# Tuning a nanobody against a Paenibacillus DUF4183 protein

The target is a DUF4183 domain-containing protein from Paenibacillus.

Target sequence: MRLKRKKRIRKTKHSGSLRILQAKTAVFVTFSDGIRRIYRNRDQDPSYGRVRIPDPRTVSYMNLFVNAVLQPSSVYRVSRGKLRLRSPELPEKGVPIMLQFVTILGKHSRGCRGRKTATTCRSPHKVR

Starting nanobody, numbered sequentially along the chain: QVQLVESGGGLVQAGGSLRLSCAASGFTFSILQDAWFRRAPGKEREFVAAIRGSDGKTQYTDSVKGRFTISRDHAKNTVSLQMNSLRPEDTAVYYCARFVIVTVGGIISLTAYWGQGTRVTVSA

Structure prediction before any mutation:
Amino acid sequence: MRLKRKKRIRKTKHSGSLRILQAKTAVFVTFSDGIRRIYRNRDQDPSYGRVRIPDPRTVSYMNLFVNAVLQPSSVYRVSRGKLRLRSPELPEKGVPIMLQFVTILGKHSRGCRGRKTATTCRSPHKVR
Amino acid sequence: QVQLVESGGGLVQAGGSLRLSCAASGFTFSILQDAWFRRAPGKEREFVAAIRGSDGKTQYTDSVKGRFTISRDHAKNTVSLQMNSLRPEDTAVYYCARFVIVTVGGIISLTAYWGQGTRVTVSA
Repeated sequence: MRLKRKKRIRKTKHSGSLRILQAKTAVFVTFSDGIRRIYRNRDQDPSYGRVRIPDPRTVSYMNLFVNAVLQPSSVYRVSRGKLRLRSPELPEKGVPIMLQFVTILGKHSRGCRGRKTATTCRSPHKVR
Repeated sequence: QVQLVESGGGLVQAGGSLRLSCAASGFTFSILQDAWFRRAPGKEREFVAAIRGSDGKTQYTDSVKGRFTISRDHAKNTVSLQMNSLRPEDTAVYYCARFVIVTVGGIISLTAYWGQGTRVTVSA
């Protein structure tokens, strides 16, 4: 099994500007009790970080793993602070449940943040 | 890379006992869970027992509760399954699995490593 790799820097030749695509991830980790279909922020195991389940519209994509098996999106729902399992069978008690959130960071983060037009992206004094 | 090697399988009569061992080697990541699964002839692989990486809490499938005990030896980096009061329906290939959380380049993923399996046969 190969580990996921950091996104490669995509170099545009002769433009003098490099576009960098990076991914920020967060994971919500819990363990099944064999009974519940609904998991909330307080149900997470803090040993693996403290994450609030975000509104799915604020991340690029998400994946649910139950016992390390990737689940199809049709068998669960996510909303802010809540994971709901919709599969016919519940996970057995004790199996790990991991909800991964991935946000792809923008290609304009280098000094050109905000409402500036493309013609002003080269200002060296705009720092955030 | 993490490698898992199972041992301790064999032939045993019903009512007998076996102890399976799973030796882990290679680089260690944050362990989410160590577990045993089994595959009986003609059947899907099924969960047997697990031990949580964070607090050592254990879980068992109903059919083995009270008969099987999972344990971990941190010093030897091994996970064991003590199987008592064996029944013919426990006949299967038993697989050790380690679930880890891995961060590479800021990306957090869940990865499972599997052993090749050890055969357990329980005769009537």

All structures and binding effects described here are computed, and none has been measured.

## 1. I101Q/L110G

This pair of substitutions in the binder's CDR3 loop is expected to hurt binding. In the starting design, our baseline, Ile101 rests against target Tyr48, and Leu110 against target Phe65, Ala68 and Met98. The candidate cannot be placed reliably on the target. Lost hydrophobic contact is a plausible cause, since glutamine is polar and glycine has no side chain, but either change could be responsible.

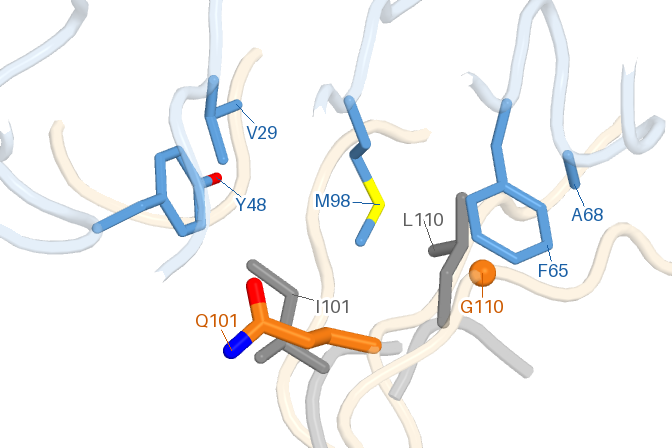
I101Q/L110G, with old side chains in gray, new in orange, and target residues including Tyr48, Phe65 and Met98 in blue. In every panel, a dashed line is a polar contact in that particular model; the text goes by what most predictions agree on, which may be fewer bonds.

## 2. S109A/L110Q

Predicted affinity decreases with S109A/L110Q, and the binding pose is uncertain. Binder Ser109 only grazes target Met98 and Gln100 in the baseline, so suspicion falls on replacing Leu110, which would bring a polar amide to a nonpolar patch. Neither substitution is tested alone or kept.

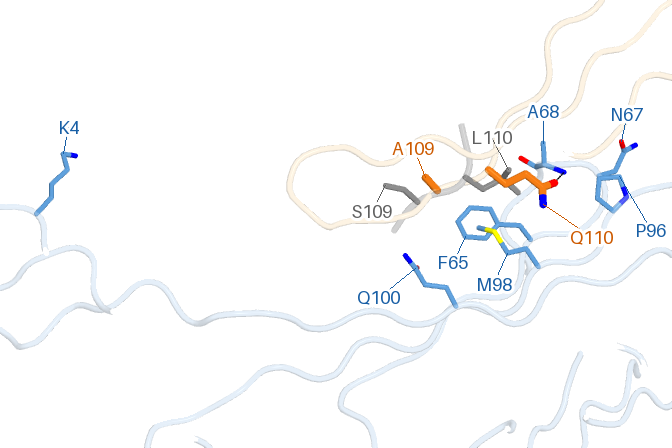
S109A/L110Q, shown with target Phe65, Ala68, Met98 and Gln100.

## 3. L32Y

With L32Y in CDR1, the modelled interaction gets much weaker. Binder Leu32 nestles among target Val29, Phe31, Tyr48 and Pro96. Tyrosine yields no dependable pose to inspect, but its larger ring and polar hydroxyl may fit this hydrophobic cluster poorly. Leucine stays.

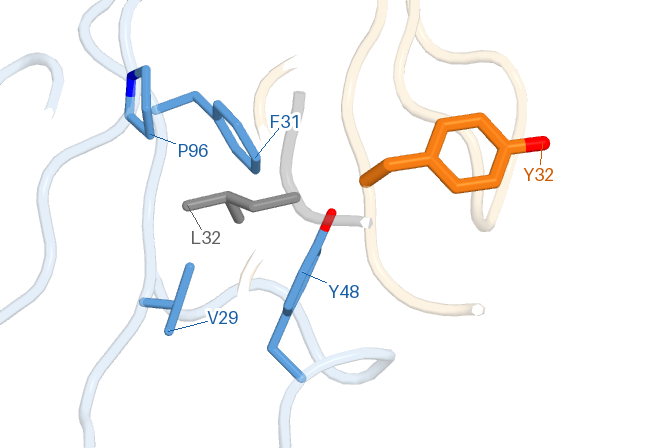
L32Y among target Val29, Phe31, Tyr48 and Pro96.

## 4. Q59Y

The CDR2 substitution Q59Y is predicted to be beneficial, and this candidate becomes the baseline. Binder Gln59 touches target Lys93, while tyrosine reaches both Lys93 and Gly94. A flat ring probably covers this target loop more fully, helped by glycine leaving the backbone accessible.

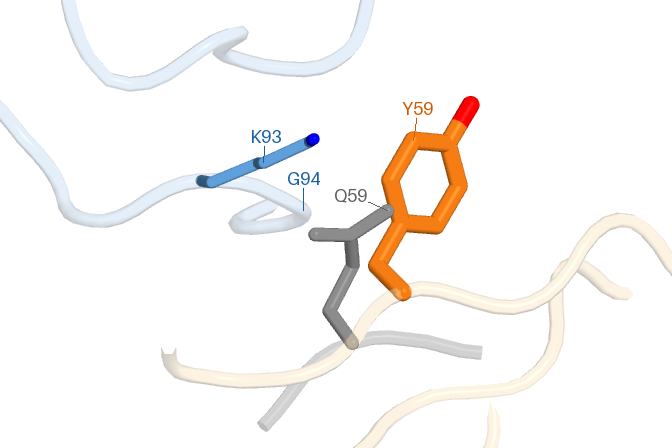
Q59Y beside target Lys93 and Gly94.

## 5. L32M/R52L

The modelled interface deteriorates sharply with L32M/R52L, so the pair is dropped. In the baseline, binder Leu32 and Arg52 both lean on target Phe31, and Leu32 also meets target Tyr48 and Pro96. No trustworthy pose emerges for the candidate. Methionine is more flexible than leucine, and leucine lacks arginine's reach and charge, so either could disturb the fit around Phe31.

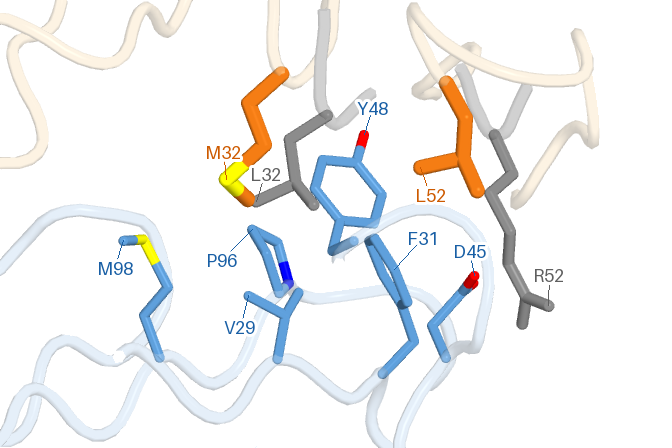
L32M/R52L, shown with target Phe31, Asp45, Tyr48 and Pro96.

## 6. I107M

In CDR3, I107M is predicted to be deleterious. Binder Ile107 contacts target Val102, and methionine keeps that contact while adding target Thr25. The contacts therefore do not explain the loss, although holding a more flexible side chain still may carry a cost. Isoleucine stays.

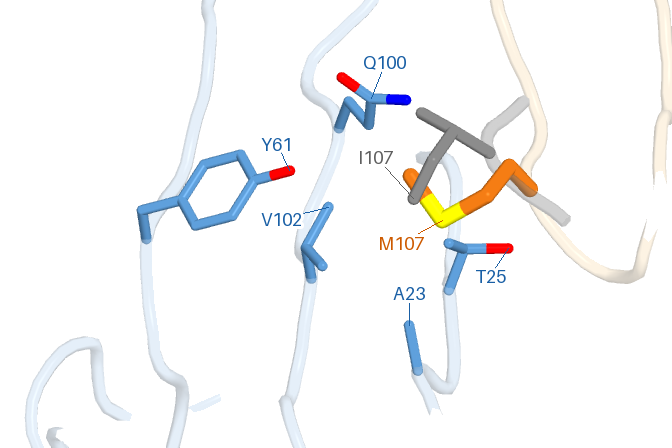
I107M near target Ala23, Thr25 and Val102.

## 7. R52F/I101L

Predicted affinity decreases steeply with R52F/I101L, and the baseline holds. Binder Arg52 and Ile101 lie against target Phe31 and Tyr48, respectively, but the candidate's placement is too uncertain to show what replaces those contacts. Trading a charged side chain for an aromatic ring is the bigger chemical change, though this pair alone cannot assign blame.

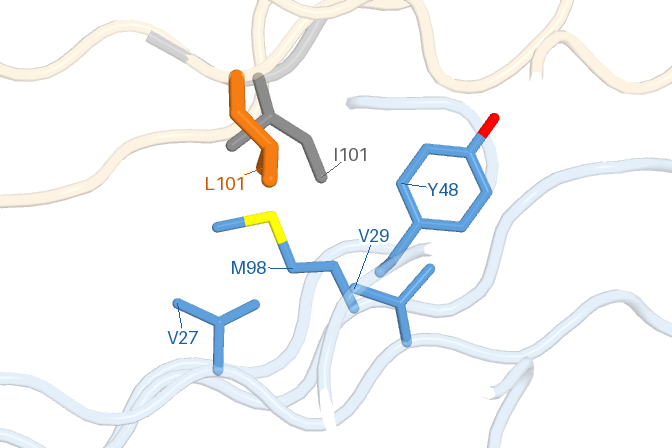
I101L, shown with target Val27, Val29, Tyr48 and Met98.

## 8. Y59Q/I101L

With Y59Q/I101L, the modelled interaction gets much stronger, and both substitutions carry forward. Restoring Gln59 leaves I101L as the only difference from the starting nanobody. Since this candidate beats a baseline that had already beaten the start, Leu101 earns the credit for the gain over the start. That also makes R52F the likelier problem in candidate 7.

Binder Leu101 touches target Tyr48 just as isoleucine does, so its different branching may simply fit better. Binder Gln59 keeps target Gly94 but loses Lys93, while Phe47 in the binder's framework gains contact with both. Binder Glu46 also comes close to target Glu92, a potentially repulsive pairing.

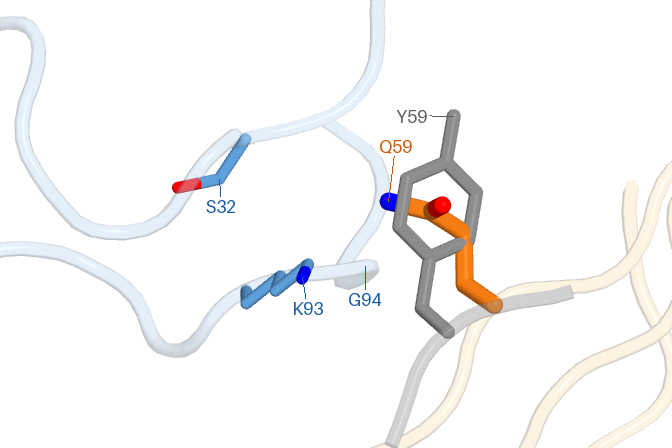
Y59Q, shown with target Ser32, Lys93 and Gly94.

## 9. I108L/L110I

The exchange I108L/L110I is predicted to be neutral and is not adopted. Binder residue 108 still touches target Thr25 and Val27 and keeps its backbone hydrogen bond to Gln100. Binder residue 110 still meets target Phe65, Ala68, Pro96 and Met98. Both sites appear to tolerate altered branching when size and hydrophobicity are preserved.

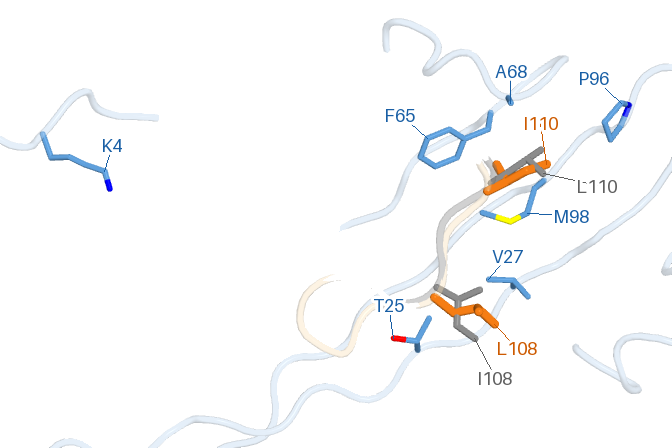
I108L/L110I near target Thr25, Val27, Phe65 and Met98.

## 10. Q33S

Predicted affinity is essentially unchanged by Q33S in CDR1, and the baseline stays. Binder Gln33 touches target Phe31 and hydrogen-bonds to the backbone of target Gly94, whereas the shorter serine only brushes Phe31 and Pro96. Elsewhere, binder Leu32 loses target Pro96 and binder Gln59 gains target Lys93. The hydrogen bond may be worth little, or the rearrangement may offset its loss.

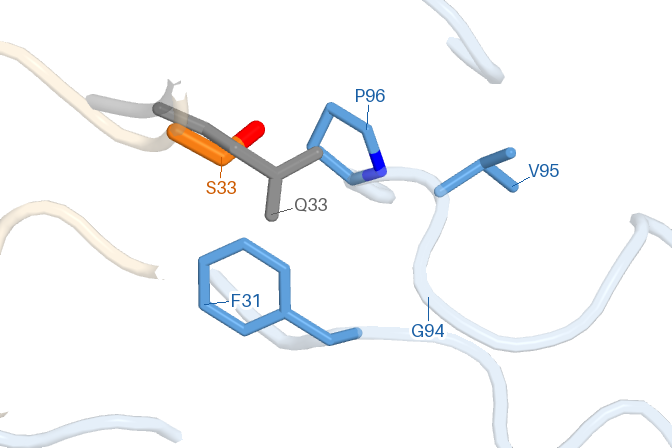
Q33S beside target Phe31, Gly94 and Pro96.

## 11. L32W/T111V

Together, L32W/T111V are expected to hurt binding badly, and neither is kept. Binder Thr111 makes only glancing contact with target Ala68, while Leu32 occupies the target's Val29, Phe31, Tyr48 and Pro96 cluster. Without a reliable pose the cause is uncertain, but crowding by the bulky tryptophan would agree with the tyrosine result.

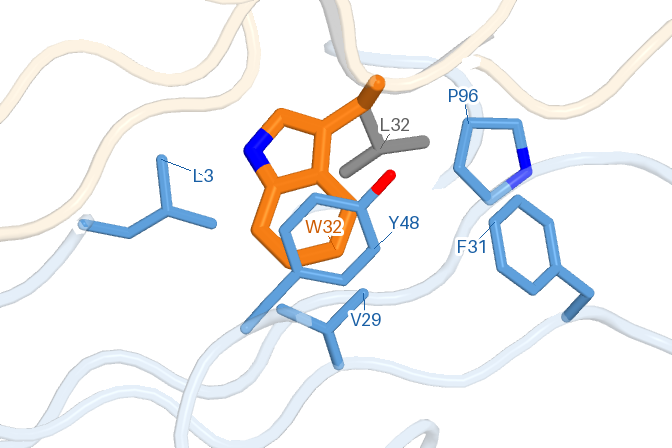
L32W laid onto the earlier design's pose, with target Val29, Phe31, Tyr48 and Pro96.

## 12. F99L

The CDR3 substitution F99L is predicted to be strongly deleterious. Leucine reaches the same target residues as phenylalanine: Asn67, Ala68 and Pro96. However, binder Leu32 and Leu110 both lose touch with Pro96, while binder Gln33 gains it. The broad aromatic ring may organize the packing around this proline in a way leucine cannot. Phe99 stays.

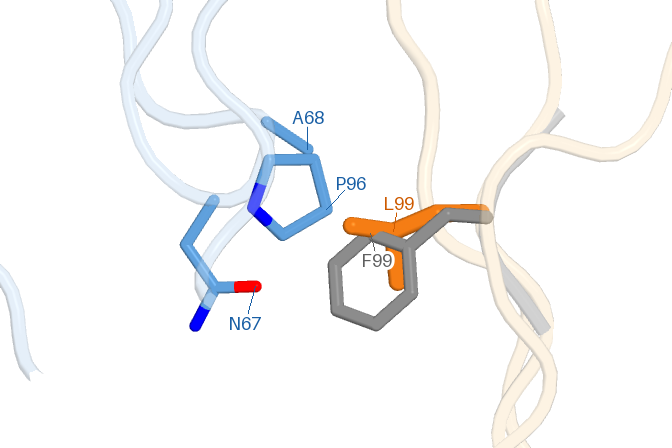
F99L beside target Asn67, Ala68 and Pro96.

## 13. G106W

G106W makes the modelled interaction far weaker and is discarded. Binder Gly106, in CDR3, forms a backbone hydrogen bond to target Thr25. Tryptophan retains it and adds contacts with target Ala23 and Val102, although binder Gln59 loses target Gly94. These contacts hardly account for so large a drop. The loop may need glycine's small size or backbone freedom.

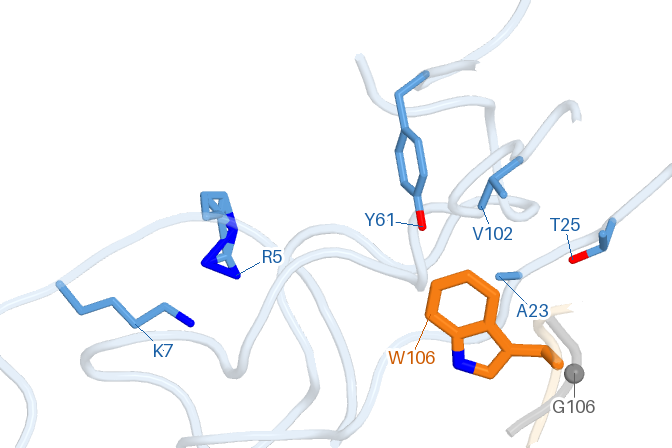
G106W near target Ala23, Thr25 and Val102.

## 14. R52Y/G106A

The modelled interface deteriorates greatly with R52Y/G106A, leaving the baseline in place. Binder Tyr52 still touches target Phe31, but cannot form the salt bridge that Arg52 makes with target Asp45 in this baseline. Binder Ala106 keeps the backbone bond to target Thr25 and adds contact with Ala23. The lost charge, the lost glycine or both could be responsible.

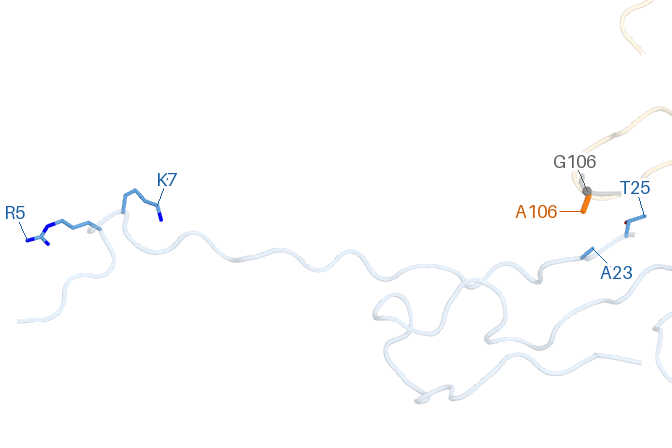
G106A, shown with target Arg5, Lys7, Ala23 and Thr25.

## 15. Q59F/I108T

Predicted affinity increases with Q59F/I108T, which becomes the baseline. Binder Phe59 covers target Lys93 as well as Gly94, echoing tyrosine in candidate 4. Binder Thr108, branched like isoleucine but smaller and more polar, keeps the contacts with target Thr25 and Val27 and the backbone hydrogen bond to Gln100. It also adds a backbone bond to Thr25.

Elsewhere, binder Ser30, Gln33 and Leu101 gain contact with target Tyr48, Pro96 and Met98, respectively, and binder Glu46 no longer sits close to target Glu92. Binder Gln33 loses target Phe31, and binder Phe47 loses a backbone bond to Glu92. The benefit cannot be assigned to either substitution alone.

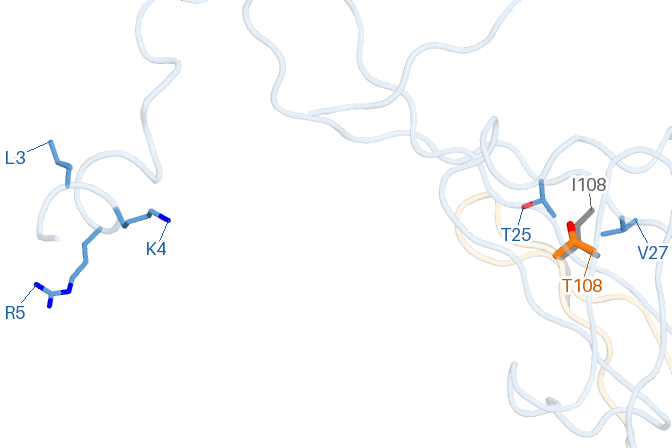
I108T near target Lys4, Thr25 and Val27.

## What this target wants from a binder

The best design overall is candidate 15, which carries Q59F/I101L/I108T relative to the start. Its interface is confidently modelled, and it is predicted to bind far better than the starting nanobody.

Final sequence: QVQLVESGGGLVQAGGSLRLSCAASGFTFSILQDAWFRRAPGKEREFVAAIRGSDGKTFYTDSVKGRFTISRDHAKNTVSLQMNSLRPEDTAVYYCARFVLVTVGGITSLTAYWGQGTRVTVSA

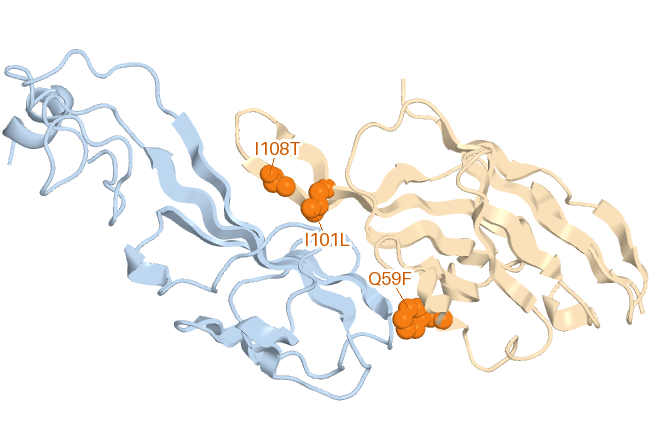
The final complex, with the target in pale blue, the binder in pale orange and the Q59F/I101L/I108T side chains as orange spheres.

The predictions favor closely fitted hydrophobic side chains at the heart of the interface. These are binder Leu32 among target Val29, Phe31, Tyr48 and Pro96, binder Phe99 against target Asn67, Ala68 and Pro96, and binder Leu101 against target Tyr48 and Met98. Binder position 110 appears to need leucine or isoleucine for the target patch around Phe65.

Around that core, they favor keeping binder Arg52 near target Phe31 and Asp45, along with binder Gly106 and Ile107. An aromatic ring at binder position 59 appears to suit target Lys93 and Gly94. Binder position 108 accepts isoleucine, leucine or threonine in the combinations tried, always keeping its backbone bond to target Gln100, and position 33 tolerates serine.

The predictions argue against large rings at binder positions 32 and 106, leucine at 99 and methionine at 107. On the less direct evidence of paired substitutions, they also discourage replacing Arg52, putting glutamine at 101, or putting glutamine or glycine at 110. Extra contacts alone do not ensure higher predicted affinity, and the shape of each side chain seems to matter more.